Designing a nanobody against a DNA methyltransferase

The target is methylated-DNA--[protein]-cysteine S-methyltransferase from a Patescibacteria bacterium.

Target sequence: MNRFQYRVLKLTSEIPKGSITTYKILAEKLGTKAYKAVGSALKNNPTPIIIPCHRVVKSNGELGGFSSKVYRKEDLLREEGIEIKNNKIINFKERVYRF

Starting nanobody, numbered sequentially along the chain: QVQLQESGGGLVQAGGSLTLSCAVSGLTVRPDIMGWFRQAPGKEREFVAAIVVSRDYTYYTDSVKGRFTISRDNAKNTVFLQMNSLKPEDTAVYYCAAVYFLEDEETGPVRLIPYWGQGTQVTVSS

The two are predicted to dock like this:
């Protein structure tokens, strides 16, 4: 695993239940604007859910991608008390976790 | 070498209780995250519960909320899953997982290493 992916996943593990962050916030915390590279690092998460990559969404409040045969990202977020309508997080600003 | 050993599985009647434990050995550092997954016959492995060690907070899949409790023993690198009000649909092999974020030096090699136990069978009869 390269150091960039490691740092992305390590920060992702800090996001508490019921909160979300964005690809942009993660990238900027790491000192980069490589938002797509953050997305790729999260896609290759070896332990989804336990490292909560489902809590990372787009800056416009849309959910973004998630790879699972068992779970939908929307369902995981709703189980955490996050409201979603039309693929967008309701009360997005109140849900954003900043490191 | 890291080893995870589950115990506490078995046969139990619906409505009964079991406590699973998972002992982690092989490294002097604590895992960063510990959790439980389960796999029923013919189904994919699914998440059950996790505990983030540094923050001591827990989260669960919806189907076990209020019935299952994950906890850990700070002194022994052991995680527990207290399972109450068991249902036949809880029948599965339960796997312990531990995740380590390992970094030797600031610029040195990094490793994110998920470790899995061999599993313990839980069978809930009606």
């Amino acid at each position: 695993m390269n150091r960039f992916q490691y740092r992305v996943l390590k920060l992702t593990s800090e996001i508490p239940k019921g909160s979300i962050t964005t690809y942009k916030i993660l990238a900027e915390k790491l000192g980069t604007k490589a938002y797509k590279a953050v997305g790729s690092a999260l896609k290759n998460n070896p332990t989804p859910i336990i490292i909560p990559c489902h809590r990372v969404v787009k800056s416009n409040g849309e959910l973004g991608g998630f790879s699972s045969k068992v779970y939908r990202k929307e369902d995981l977020l709703r189980e955490e008390g996050i409201e979603i309508k039309n693929n967008k997080i309701i009360n997005f600003k109140e849900r954003v976790y900043r490191f | 070498q890291v080893q995870l050993q589950e115990s506490g599985g078995g046969l139990v009647q619906a409505g009964g209780s079991l406590t699973l434990s998972c002992a982690v050995s092989g490294l002097t550092v604590r895992p960063d995250i510990m959790g439980w997954f389960r796999q029923a016959p013919g189904k994919e492995r699914e998440f059950v519960a996790a505990i983030v060690v540094s923050r001591d907070y827990t989260y669960y899949t919806d189907s076990v909320k209020g019935r299952f409790t994950i906890s850990r023993d700070n002194a022994k690198n052991t995680v527990f899953l207290q399972m109450n009000s068991l249902k036949p649909e809880d029948t599965a092999v339960y796997y312990c997982a531990a995740v380590y974020f390992l970094e030797d030096e600031e610029t040195g090699p990094v490793r994110l290493i998920p470790y899995w136990g061999q599993g313990t069978q839980v069978t809930v009869s009606s």

All structures and effects on binding described here come from computer prediction, not from laboratory measurement.

1. What does Y57R do to the nanobody's CDR2 loop, where Tyr57 rests against target Pro16? Prediction: The modelled interface deteriorates sharply, and the nanobody has no reliable placement. The ring's contact with the proline may be an important support for the starting design, which remains the incumbent.

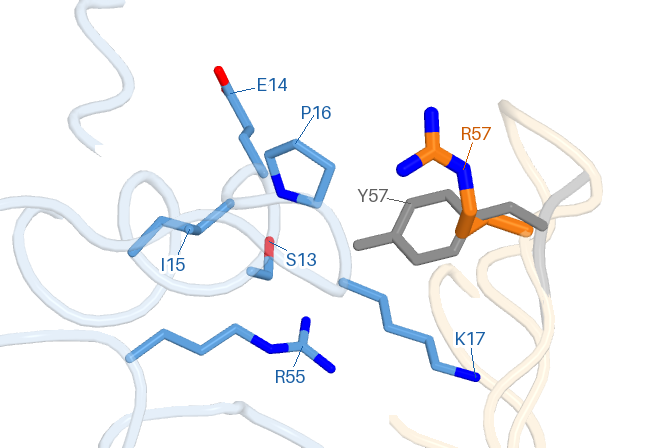
Y57R overlaid on the earlier pose near target Pro16 and Lys17, with the old side chain gray, the new one orange and target residues blue. Throughout, dashed lines are the polar contacts of just the one model drawn; the discussion ignores those that don't recur across predictions.

2. How does the pair G35D and T107E fare? Gly35 in CDR1 grazes target Ile50, and Thr107 in CDR3 grazes target Arg3. Prediction: This design is far inferior by the score and has no dependable pose. A charge beside greasy Ile50 could be costly, but the two changes cannot be separated.

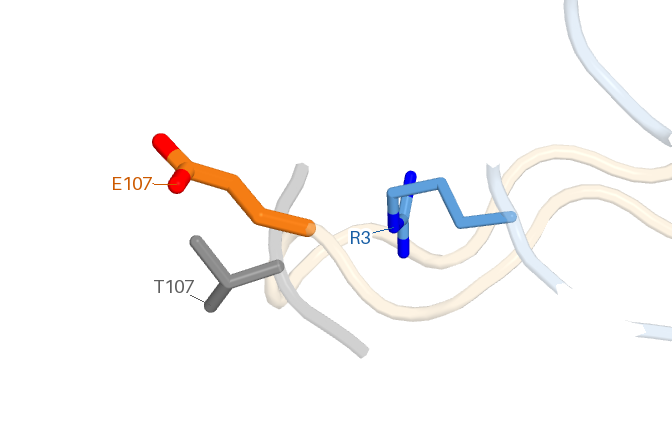
T107E overlaid on the earlier pose, with target Arg3.

3. What happens with A50V and F101T together? Ala50 in CDR2 brushes target Ile50, while Phe101 in CDR3 lies against target Tyr6, Leu9, Lys10, Ser13 and Ile51. Prediction: The modelled interaction gets much weaker, leaving the binding mode uncertain. Threonine probably cannot cover the patch that the ring did, though Val50 may share the blame.

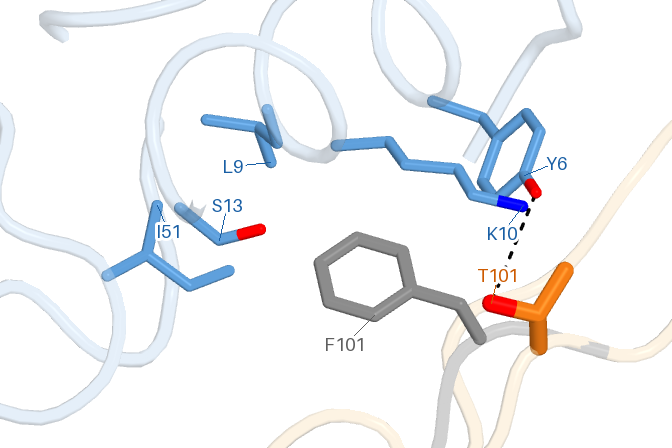
F101T with target Tyr6, Leu9, Lys10, Ser13 and Ile51.

4. What comes of V110F, where CDR3's Val110 sits against target Arg3 and Tyr6? Prediction: The modelled interface is about as good as before, so the incumbent stays. Phe110 touches the same residues, while the backbones of binder Glu106 and Gly108 lose their hydrogen bonds to Arg3. There seems to be room for a ring, but no net benefit.

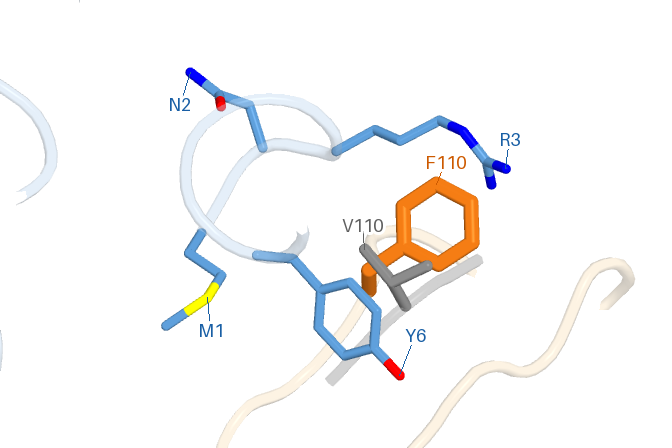
V110F with target Met1, Asn2, Arg3 and Tyr6.

5. Does L102V matter, given that Leu102 in CDR3 only skims target Tyr6? Prediction: The design is far inferior by the score, with no convincing docked position. So light a contact does not explain this; a branched valine might alter the loop's shape.

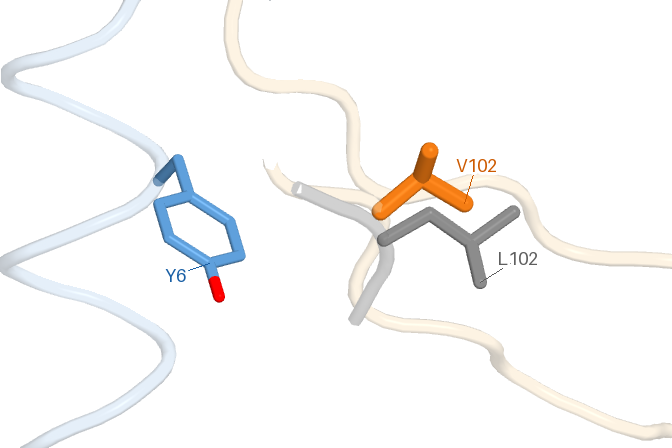
L102V with target Tyr6.

6. What is the effect of I33F with L112F? Ile33 in CDR1 leans on target Ile50, and Leu112 in CDR3 meets target Met1, Leu9 and Ile51. Prediction: The modelled interface deteriorates greatly, and no trustworthy pose emerges. Both sites stay hydrophobic, so the shape or bulk of either ring may be the problem.

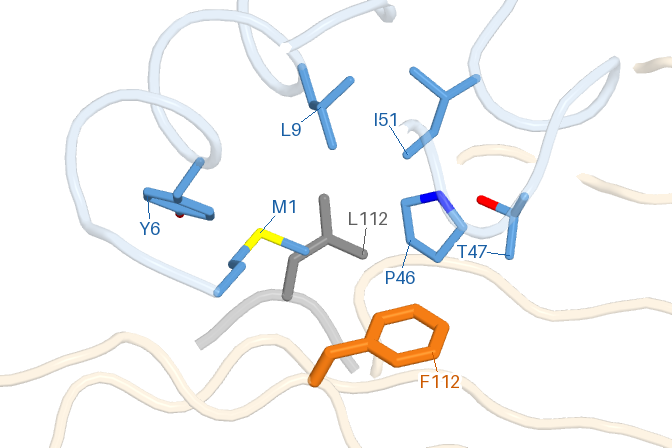
L112F with target Met1, Tyr6, Leu9, Pro46, Thr47 and Ile51.

7. How about Y59H with L112Y? Tyr59 in CDR2 touches target Lys17 and Ile49 and hydrogen-bonds to the backbones of Ile49 and Ile50, while binder Leu112 contacts target Met1, Leu9 and Ile51. Prediction: The modelled interaction gets weaker, and the pose is uncertain. A ring at 112 again accompanies a loss, suggesting crowding, although His59 could also contribute.

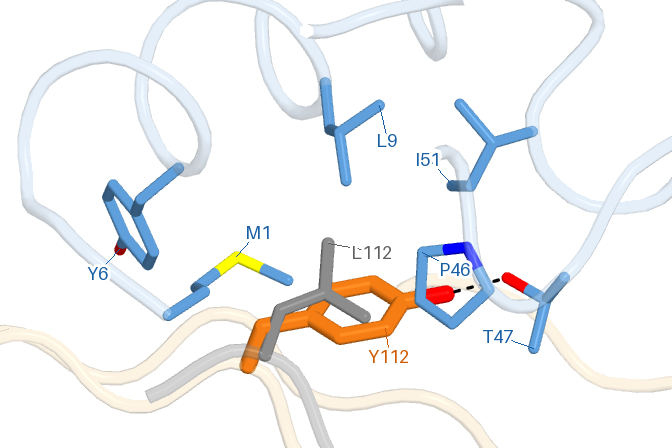
L112Y with target Met1, Tyr6, Leu9, Pro46, Thr47 and Ile51.

8. What does Y59E do alone, replacing the tyrosine that contacts target Lys17, Ile49 and Ile50? Prediction: The modelled interface improves, and this design becomes the incumbent. Glu59 forms a salt bridge with the target's Arg55, lies against Lys17 and hydrogen-bonds to its backbone. Binder Tyr57 and Tyr60 also gain hydrogen bonds to Lys17, and binder Asp62 a salt bridge. An acid seems to suit this positive patch, outweighing the lost contacts of binder Phe47 with target Tyr71 and binder Phe101 with target Leu9.

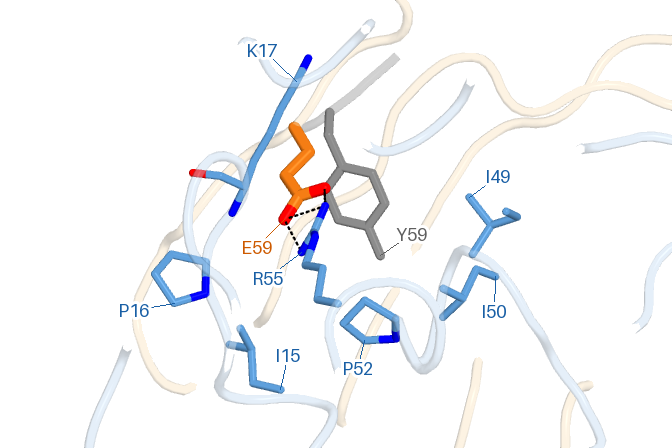
Y59E with target Lys17, Ile49, Ile50 and Arg55.

9. What follows from R55L in CDR2, where the nanobody's own Arg55 lightly touches target Ser13 and Glu14? Prediction: The modelled interaction gets much weaker, with no credible placement. Despite the slight contact, a positive charge near Glu14 may matter, and leucine offers neither charge nor side-chain hydrogen bonds.

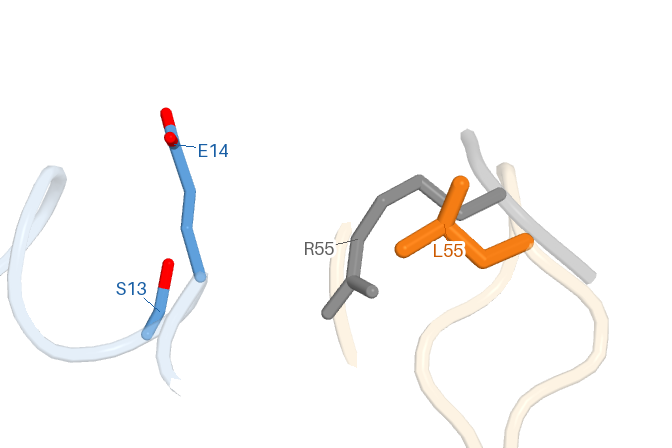
R55L with target Ser13 and Glu14.

10. How do Y57I and V110Q perform together? Binder Tyr57 covers target Pro16 and bonds to the Lys17 backbone, while binder Val110 contacts target Arg3 and Tyr6. Prediction: The design is far inferior by the score and cannot be placed reliably. Isoleucine cannot make the tyrosine's hydrogen bond, and glutamine puts a polar group at a packing site; either could be responsible.

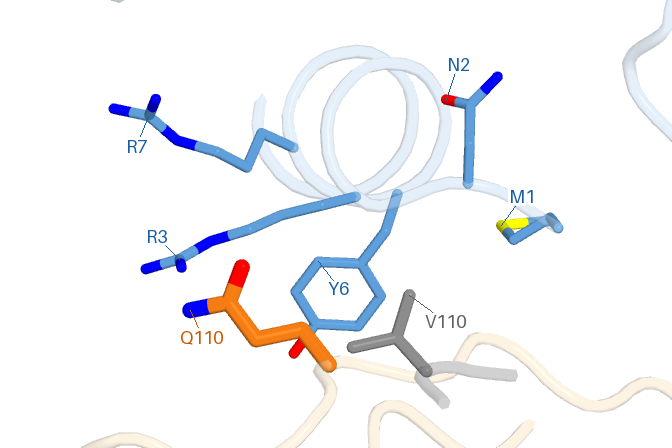
V110Q with target Met1, Asn2, Arg3, Tyr6 and Arg7.

11. What results from E103N with L112V in CDR3? Glu103 forms a salt bridge with target Arg3, and Leu112 contacts target Met1, Leu9 and Ile51. Prediction: The modelled interface improves greatly, giving a new incumbent with both changes. Asn103 hydrogen-bonds to Arg3 and rests on target Tyr6, while Val112 meets target Met1, Tyr6, Leu9 and Pro46. Binder Phe101 regains Leu9 but leaves target Ser13, and binder Pro114 reaches Pro46. Smaller side chains may let the loop settle closer, though neither change can be credited alone.

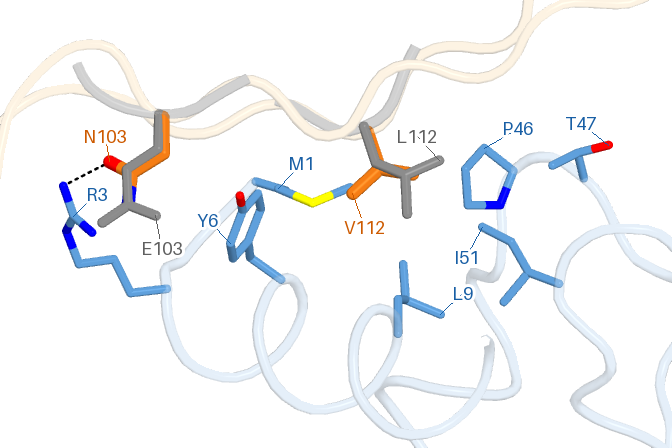
L112V and E103N with target Met1, Arg3, Tyr6, Leu9 and Pro46.

12. Do T107N and R111S in CDR3 make a difference? Thr107 grazes target Arg3, and Arg111 grazes target Met1 and Tyr6. Prediction: The design is about level by the score, and the incumbent stands. The new residues keep the same faint contacts, while binder Glu106 loses its backbone bond to Arg3. Both positions appear peripheral.

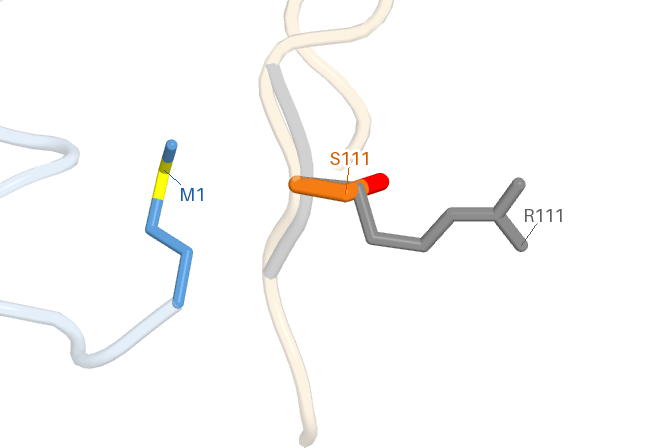
R111S with target Met1.

13. What does F101R do where binder Phe101 nestles among target Tyr6, Leu9, Lys10 and Ile51? Prediction: The modelled interaction gets far weaker. The nanobody adopts a different pose, with Arg101 against target Val70 and Tyr71. A positive charge is probably a poor match for a largely hydrophobic patch bordered by Lys10.

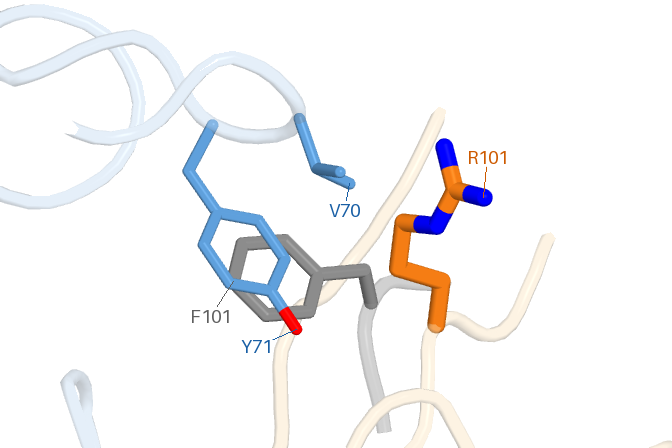
F101R with target Val70 and Tyr71, the old binder overlaid on the new pose.

14. How does Y57R fare in the present incumbent, where Tyr57 touches target Pro16 and bonds to the Lys17 backbone? Prediction: The modelled interaction is essentially unchanged, and the incumbent is kept. Arg57 still touches Pro16 and hydrogen-bonds to the backbones of target Ser13 and Glu14. Binder Arg55 gains a salt bridge to Glu14, while binder Pro114 loses target Pro46. The same change was very damaging in design 1, so the contacts gained since may make the tyrosine less critical.

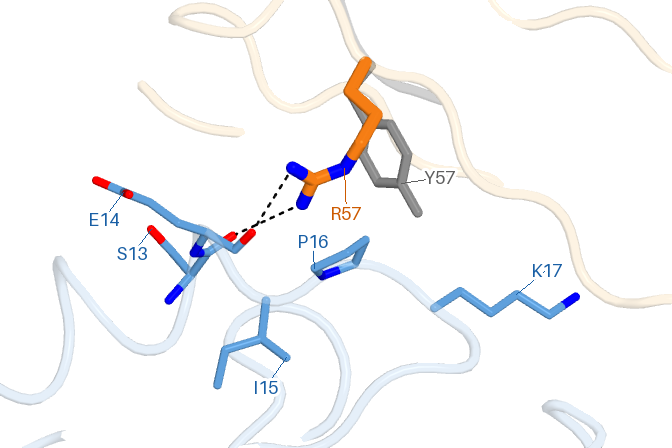
Y57R with target Ser13, Glu14, Pro16 and Lys17.

15. What about V52Y, at a CDR2 valine that just reaches target Ser13? Prediction: This design is superior by the score and takes over as the incumbent. Tyr52 hydrogen-bonds to the backbone of target Ile50, and binder Arg55 gains a bond to the Ser13 backbone. The longer side chain apparently reaches a polar partner that valine cannot use.

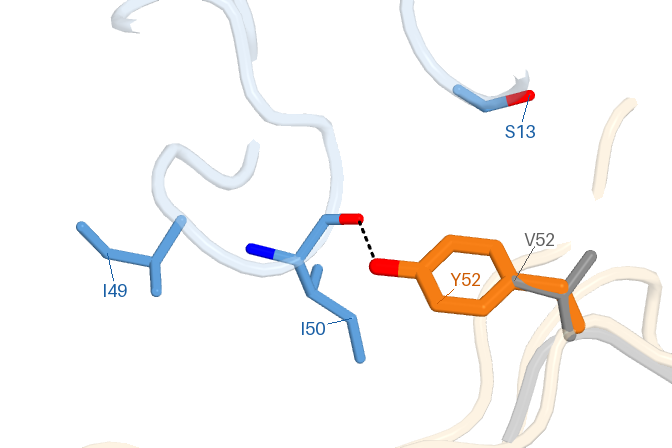
V52Y with target Ser13, Ile49 and Ile50.

16. Does E105D shift anything, with CDR3's Glu105 in marginal contact with target Arg3? Prediction: The modelled interface holds roughly steady, and the change is not kept. Asp105 makes a backbone hydrogen bond to Arg3, which seems to add little at this edge.

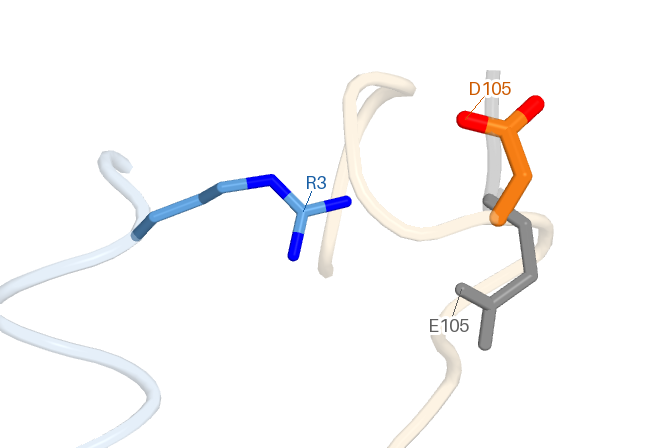
E105D with target Arg3.

17. What does I33Y do where binder Ile33 presses against target Ile50? Prediction: The modelled interface deteriorates badly and no dependable pose remains, so the incumbent stays. Together with design 6, this suggests that an aromatic ring does not fit here.

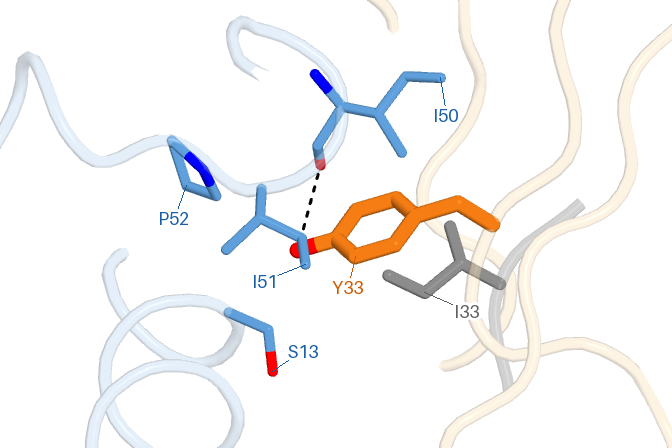
I33Y with target Ser13, Ile50, Ile51 and Pro52.

The best overall is design 15, which carries V52Y, Y59E, E103N and L112V. It is far superior to the start by the score, and its interface is predicted with confidence.

Final sequence: QVQLQESGGGLVQAGGSLTLSCAVSGLTVRPDIMGWFRQAPGKEREFVAAIYVSRDYTEYTDSVKGRFTISRDNAKNTVFLQMNSLKPEDTAVYYCAAVYFLNDEETGPVRVIPYWGQGTQVTVSS

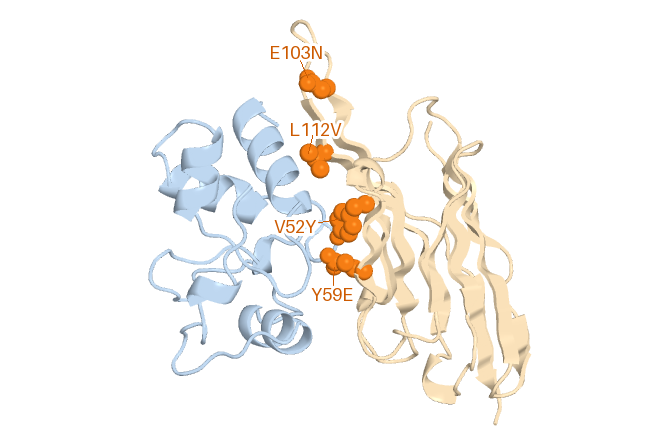
The final complex, with the target pale blue, the binder pale orange and the side chains that differ from the start as orange spheres.

Against this target, the predictions favor a snug hydrophobic fit surrounded by well-placed polar groups. Binder Ile33, Phe37, Ala50 and Val99 cover target Ile50, and a tyrosine at 52 bonds to its backbone. In CDR3, the favored arrangement has Phe101 against target Tyr6, Leu9, Lys10 and Ile51, leucine retained at 102, and a compact Val112 combined with Asn103, which bonds to target Arg3. In CDR2, it has an acid at 59 facing target Lys17 and Arg55, an arginine at 55 near target Glu14, and a residue at 57 that can both cover target Pro16 and hydrogen-bond to nearby backbone.

The predictions argue against Tyr33, Leu55, Arg101 and Val102 in the binder. Evidence from paired changes also cautions against rings at 112, threonine at 101 and an acid at 35. Positions 105, 107, 110 and 111 accept some substitutions, but with no predicted gain.